Designing a minibinder against a Kp4 domain protein

The target is a killer toxin Kp4 domain-containing protein from Heterodermia speciosa, possibly represented here by a single domain. Its site is made of loops and mixes aromatic, aliphatic and charged side chains. Every structure and outcome described here is computed, and none is measured.

Target sequence: MHFTTATILSALAAVPLASGLGINCRGSSGCVGSSSTMRNLQSRMQGVPADAYFSNGEQIICNEHQICVFFQSISGVKRQSAAQLGLNDLVAHGCNICGSDPTEPGNDVSKGQLTVNWVSQTHPTWGYVAD

Starting sequence of the 90-residue minibinder: MSLKELNPAELLVAAEGLKIAKKEIEKNAKAFQKAKGKEQEKLKEKLVKNIMKKVRKKLKGKKKKLPKASRKKVEKVMEHQARIRYDALA

Modelled complex:
Amino acid sequence: MHFTTATILSALAAVPLASGLGINCRGSSGCVGSSSTMRNLQSRMQGVPADAYFSNGEQIICNEHQICVFFQSISGVKRQSAAQLGLNDLVAHGCNICGSDPTEPGNDVSKGQLTVNWVSQTHPTWGYVAD
Amino acid sequence: MSLKELNPAELLVAAEGLKIAKKEIEKNAKAFQKAKGKEQEKLKEKLVKNIMKKVRKKLKGKKKKLPKASRKKVEKVMEHQARIRYDALA
Repeated sequence: MHFTTATILSALAAVPLASGLGINCRGSSGCVGSSSTMRNLQSRMQGVPADAYFSNGEQIICNEHQICVFFQSISGVKRQSAAQLGLNDLVAHGCNICGSDPTEPGNDVSKGQLTVNWVSQTHPTWGYVAD
Repeated sequence: MSLKELNPAELLVAAEGLKIAKKEIEKNAKAFQKAKGKEQEKLKEKLVKNIMKKVRKKLKGKKKKLPKASRKKVEKVMEHQARIRYDALA
């Protein structure tokens, strides 16, 4: 019987890889703009009603360069305060234009994220912000 | 804010209600934006009532999954979500 658990060890090694992608400043090649882009979206989010709820994939706000704020990989809905906290985290992390912040404990965006990224067509429910 | 936050089970059902609201608002967005002033306000009330008819029908199907108080709480939240979304279109 070979290491019989070599495949099992590969599955166990995947656990560290599953926790590897936390808060990040990644985005598509369309993430081009002013170094104040994230801060402008952060400020604009304050104008979205505090009692609003957002669904998965809903574009909340966008700038004039098709960079939008939306949740990914969530179940249910998230409140405006969750989107505000995500933007605050991304600014504090040093993301200037695009990025993703986990919504759940464990610093793992695959379990839910607030995303700032370029989109091919904008449909922001709560409007646009100037860059 | 006078509304209490939704618990996890209520949030899942609220996602279904918000899906209904978004679909109906997309359907009626052009007609709503064409209306002006007092006529737009009257149309908003009619359109919100139509959304809530569909939401209440969905929530009746959740009777075994959610207590009555939770279903009524989700109804209030969904009506508010429909209103603020139409306000943003105005």

The site comprises target residues P49 to S55, E58, G76, V77, R79, T125 and W126. The binder faces it with an N-terminal loop and helices 1 and 3. Each trial mutates the best binder so far, called the parent sequence, and is compared with it.

1. H80R, in helix 3, ranks far better and becomes the parent sequence. The histidine hydrogen-bonds to target D51, whereas arginine forms a salt bridge with it, its dependable positive charge probably suiting the carboxylate. Binder K22 also gains a salt bridge to target E58.

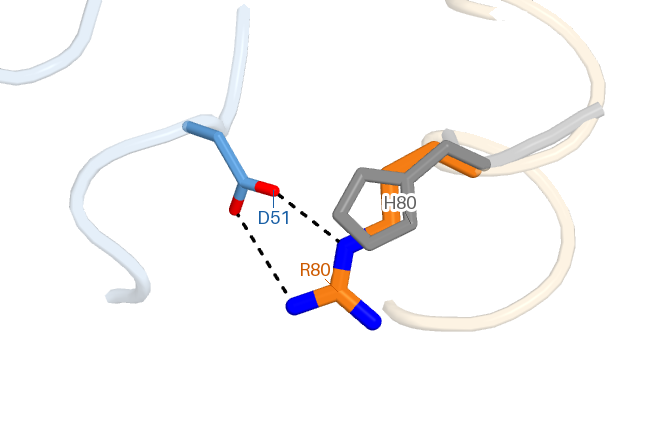
H80R beside target D51, with the old side chain gray, the new one orange and target residues blue. The close-ups each come from a single predicted structure, whose polar contacts are dashed; the description keeps to bonds found in a majority of the models.

2. L11I, in helix 1, ranks about the same and is not kept. Packing shifts from target Y53 to target G76 and V77, apparently an even exchange of nonpolar contacts.

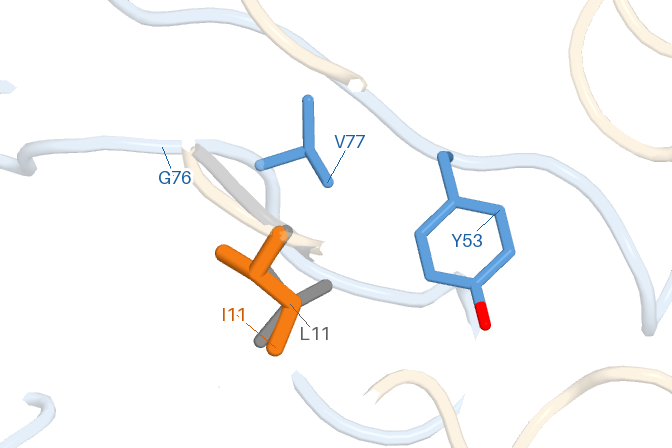
L11I with target Y53, G76 and V77.

3. Together, L11I, A14F, E26R and Q81N rank better, and all four enter the parent sequence. In helix 1, A14 only grazes target V77, while the larger F14 packs against both it and Y53. I11 rests on target V77, and position 26 makes no steady contact before or after. In helix 3, the shorter N81 gives up packing on target Y53 but keeps the hydrogen bonds to the D51 and Y53 backbone. The added aromatic contact is a plausible source of the gain, although no trial isolates it.

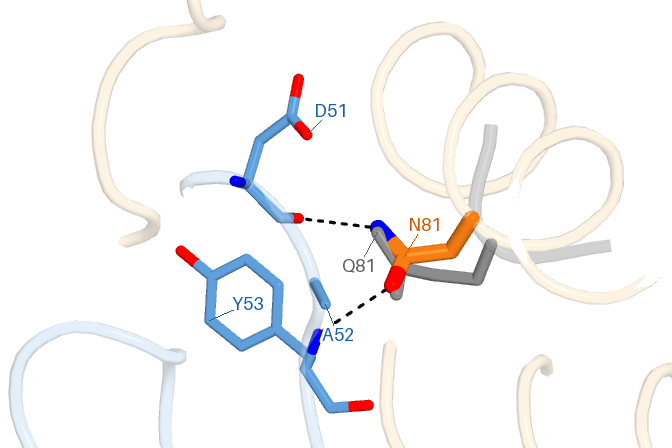
Q81N with target D51, A52 and Y53.

4. R85M, in helix 3, is computed to be strongly unfavorable. The arginine hydrogen-bonds to the backbone of target Y53, pairs with E58 and lies against W126. Methionine packs on target T125 and W126 but makes neither polar interaction, suggesting that nonpolar contact alone is insufficient here.

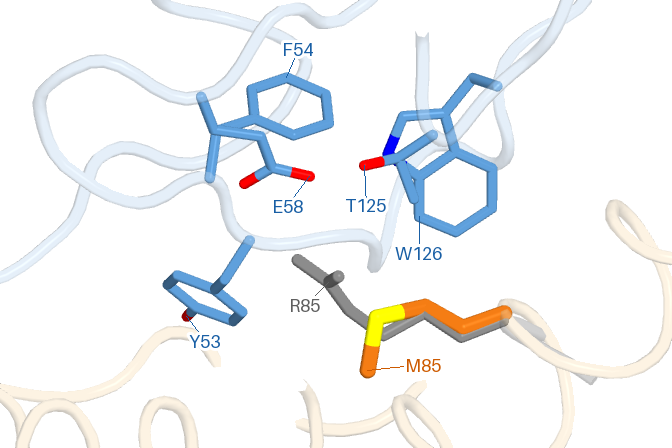
R85M with target Y53, E58, T125 and W126.

5. K4Y, in the N-terminal loop, leaves the ranking essentially unchanged and is set aside. The lysine hardly reaches target Y53 and R79. The tyrosine adds a hydrogen bond to Y53 through its own backbone, while binder S2 loses its contacts, so the changes may offset each other.

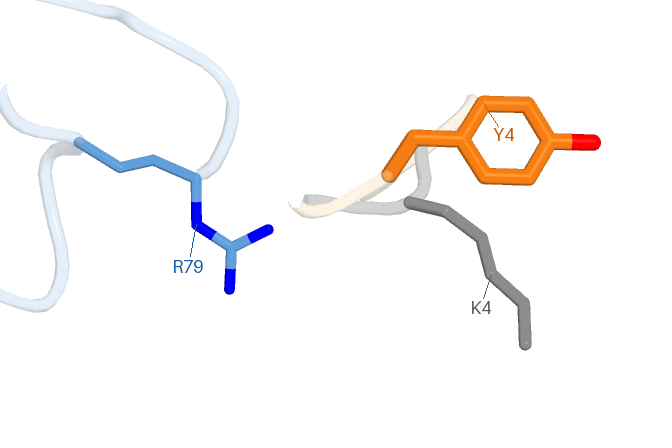
K4Y near target R79.

6. L3D is computed to be roughly neutral and is not adopted. This loop residue keeps its backbone hydrogen bond to target R79 and adds a salt bridge to it. However, the new carboxylate also lies near target D51, where repulsion may cancel the benefit, and binder S2 and E5 lose contacts.

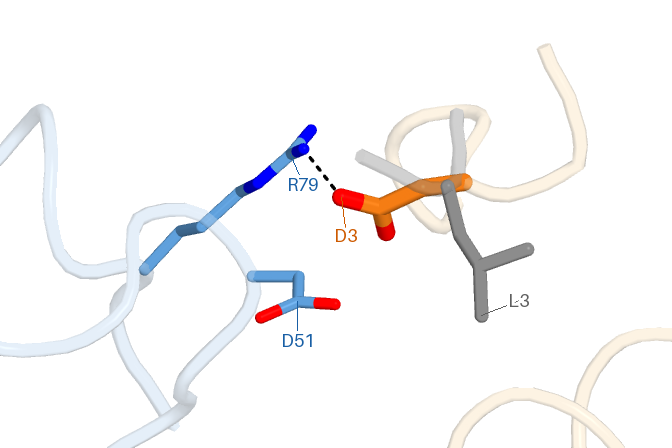
L3D with target D51 and R79.

7. The combination of L6F, F14E, A15V and R80H ranks far worse. Position 6 loses its packing and backbone hydrogen bond with target Y53, and E14 leaves that ring, placing a charge against target V77. V15 still meets target G76. H80 gives up the salt bridge to target D51, which probably contributes given trial 1, but the other effects cannot be separated.

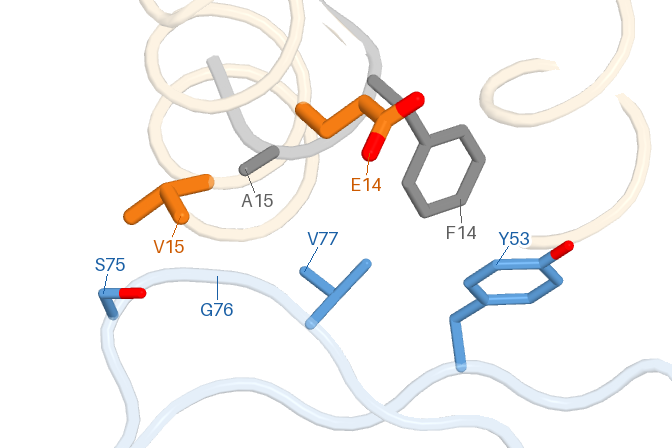
F14E and A15V with target Y53, G76 and V77.

8. N81D ranks far worse. Asparagine hydrogen-bonds to the backbone of target D51 and Y53 and packs on A52, whereas aspartate retains only the Y53 bond. The two are nearly the same size, so the likely cause is replacing a hydrogen-bond donor with a negative charge near an acidic target residue.

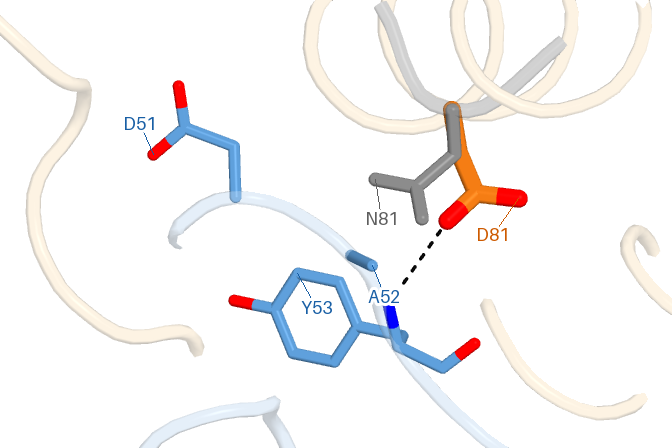
N81D with target D51, A52 and Y53.

9. F14V, K22R, I84A and R85K are jointly computed to be strongly unfavorable. No reliable binding pose emerges, so only the former contacts can guide interpretation. The smaller residues may lose the packing of F14 on target Y53 and of I84 on target P49, A52 and W126. Both basic swaps preserve charge but alter reach and hydrogen-bonding geometry near target E58.

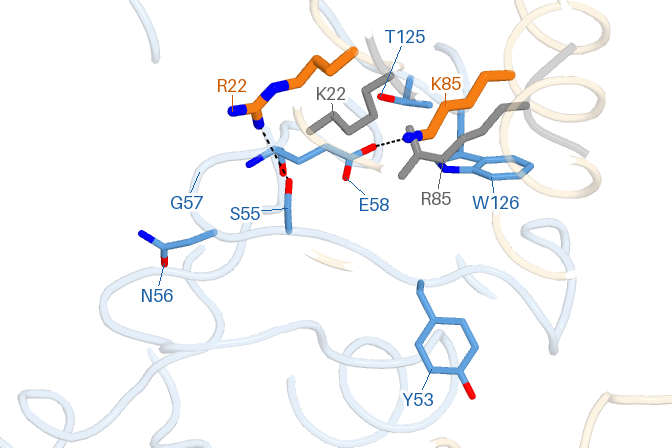
R85K and K22R with target Y53, S55, E58 and W126.

10. With E5D, I84G, R85P and A88S, the binder ranks far worse, and its placement is uncertain. In the parent sequence, E5 touches target R79 and the other three residues meet target W126. Adjacent glycine and proline would be expected to destabilize helix 3, besides removing the arginine's polar interactions.

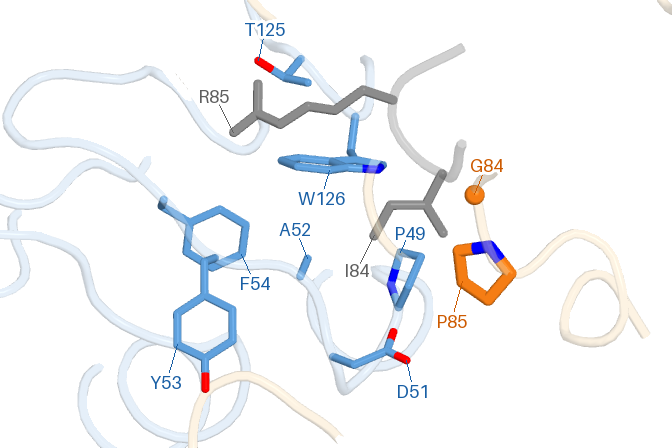
R85P and I84G, laid onto the earlier design's pose, with target P49, Y53 and W126.

11. Combining K4Y, L18S, N81F and A88M proves strongly unfavorable in the computation, which finds no dependable pose. K4Y is neutral alone, and L18 only skims the target. Phenylalanine cannot reproduce the side-chain hydrogen bonds of N81, and methionine may crowd target W126, but neither explanation is tested separately.

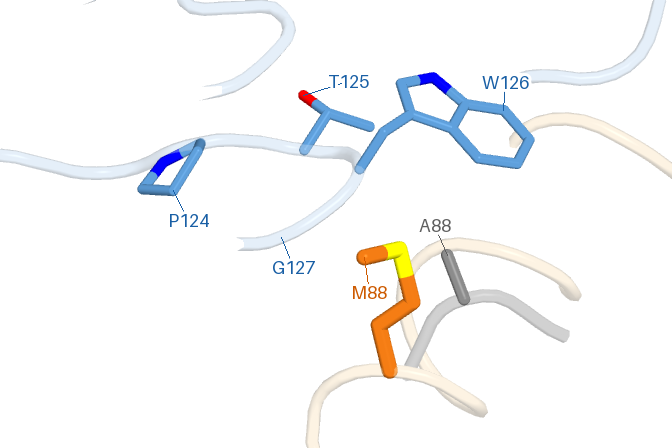
A88M with target P124, T125, W126 and G127.

12. E5Y, L18M, K22I and A88Y together rank worse. Y5 still touches target R79, and M18 remains marginal. Y88 extends its packing from target W126 to G47 and P49 and hydrogen-bonds to the G47 backbone. I22, however, merely packs on target E58, losing the lysine's salt bridge to it and hydrogen bond to S55. These losses, with others in the binder's loop, may outweigh the added contacts.

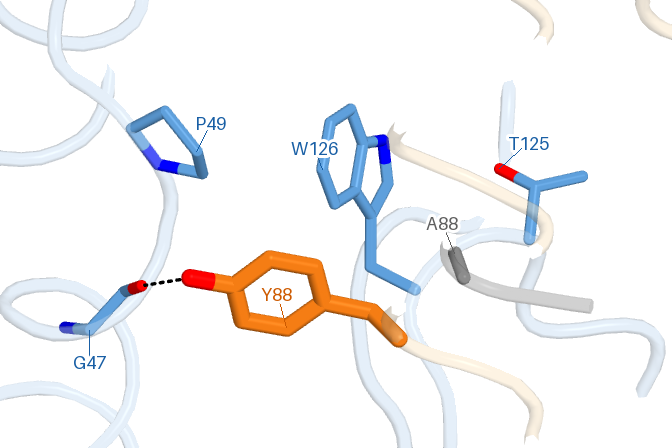
A88Y with target G47, P49, T125 and W126.

13. S2E makes no appreciable difference to the ranking and is not retained. Serine touches target D51 and hydrogen-bonds to R79, while glutamate rests on target A50 instead. The serine's contacts therefore seem dispensable.

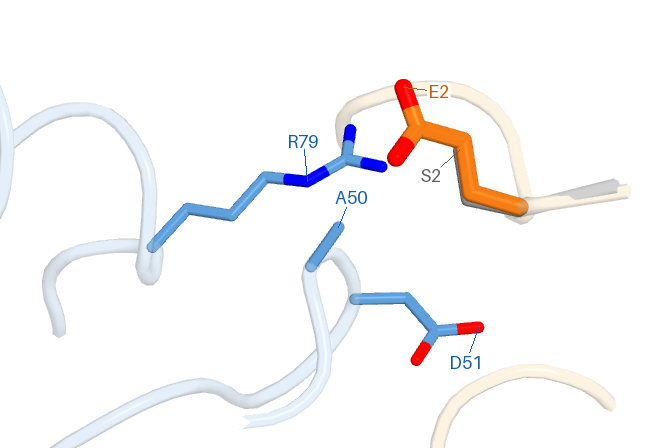
S2E with target A50, D51 and R79.

14. The set S2R, L3F, E5P and I84M ranks level with the parent sequence, which stays in place. R2 moves to target A50, the backbone hydrogen bond of position 3 switches from target R79 to D51, and P5 still touches R79. M84 preserves the isoleucine's packing on target P49, A52 and W126 and adds D51, consistent with this position accepting another sizeable nonpolar side chain.

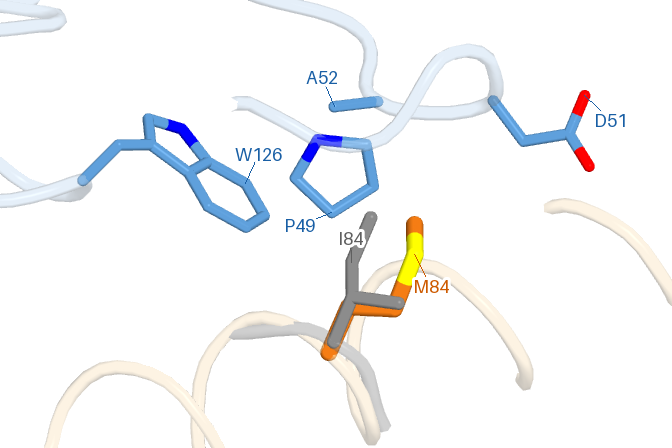
I84M with target P49, D51, A52 and W126.

15. For F14Y, L18K, R85V and A88I, the ranking is far worse and the pose unresolved. The first two add polar groups near target Y53 and V77, and I88 adds bulk beside target W126. Valine cannot supply the polar interactions of R85, a likely contributor in light of trial 4.

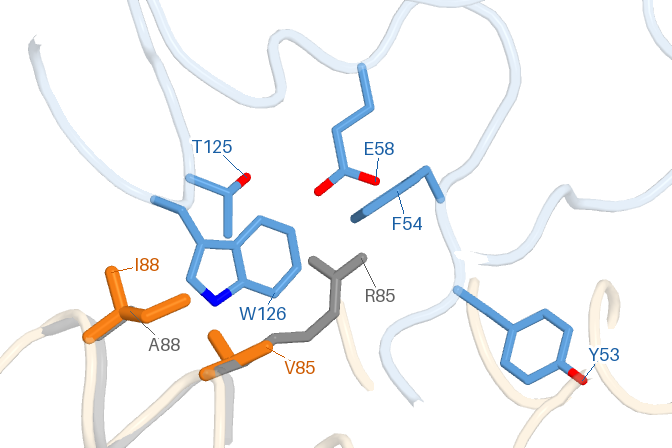
R85V and A88I, laid onto the earlier design's pose, with target Y53, E58 and W126.

16. E5Q, F14L, A15V and K22S rank far worse as a group, again without a trustworthy pose. Q5 removes a charge near target R79, L14 removes the ring beside target Y53, and V15 adds bulk facing target G76. Serine cannot replace the salt bridge from K22 to target E58. Their individual effects remain unknown.

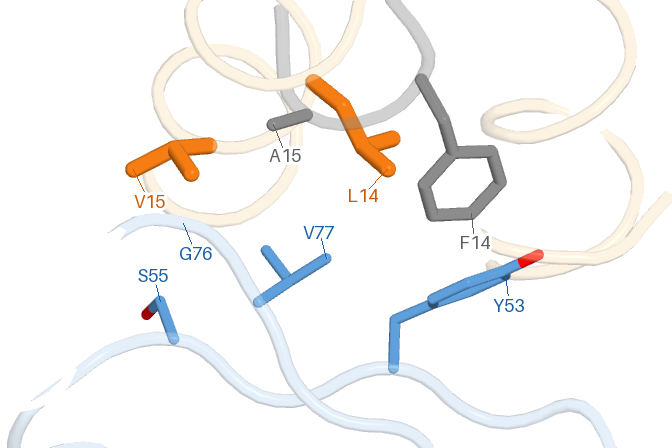
A15V and F14L with target Y53, S55, G76 and V77.

17. K22P is computed to be highly unfavorable. Proline scarcely contacts target S55 and E58, forfeiting both polar interactions, and new packing by binder L18 does not compensate. Because proline may also distort helix 1, the loss cannot be assigned to charge alone.

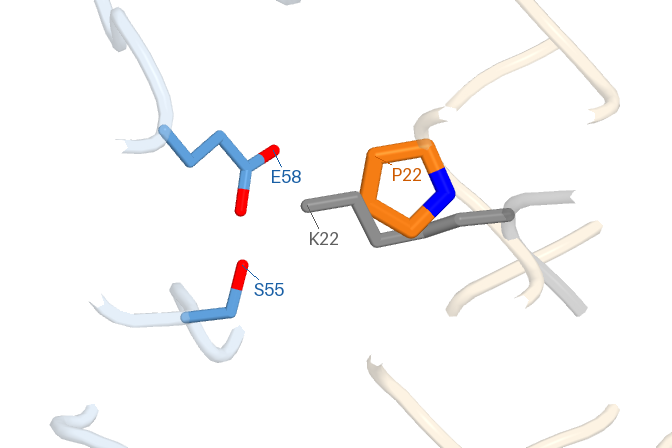
K22P with target S55 and E58.

The best design is that of trial 3, carrying L11I, A14F, E26R, H80R and Q81N. It ranks far better than the start, and its interface is predicted with confidence.

Final sequence: MSLKELNPAEILVFAEGLKIAKKEIRKNAKAFQKAKGKEQEKLKEKLVKNIMKKVRKKLKGKKKKLPKASRKKVEKVMERNARIRYDALA

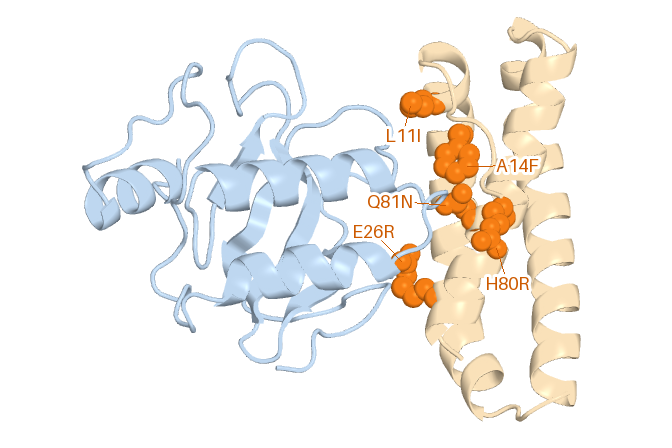
The final complex, with the target pale blue, the binder pale orange and side chains that differ from the start as orange spheres.

The predictions favor a binder that meets the target's acidic residues with positive charge and its exposed backbone with hydrogen-bond donors. The clearest evidence lies in helix 3: arginine at 80 for target D51, a neutral amide at 81 for the target's D51 and Y53 backbone, and arginine at 85 for target E58 and the Y53 backbone. Lysine at 22, reaching target S55 and E58, also appears valuable.

Nonpolar packing is supported less directly. The favored arrangement has binder L6, F14 and V77 on target Y53, leucine or isoleucine at 11, alanine at 15 facing target G76, and isoleucine or methionine at 84 beside A88 on target W126. Binder positions 2 to 5 tolerate varied side chains. The predictions argue against negative charge at 81, nonpolar replacements at 85, histidine at 80, and proline within the contacting helices.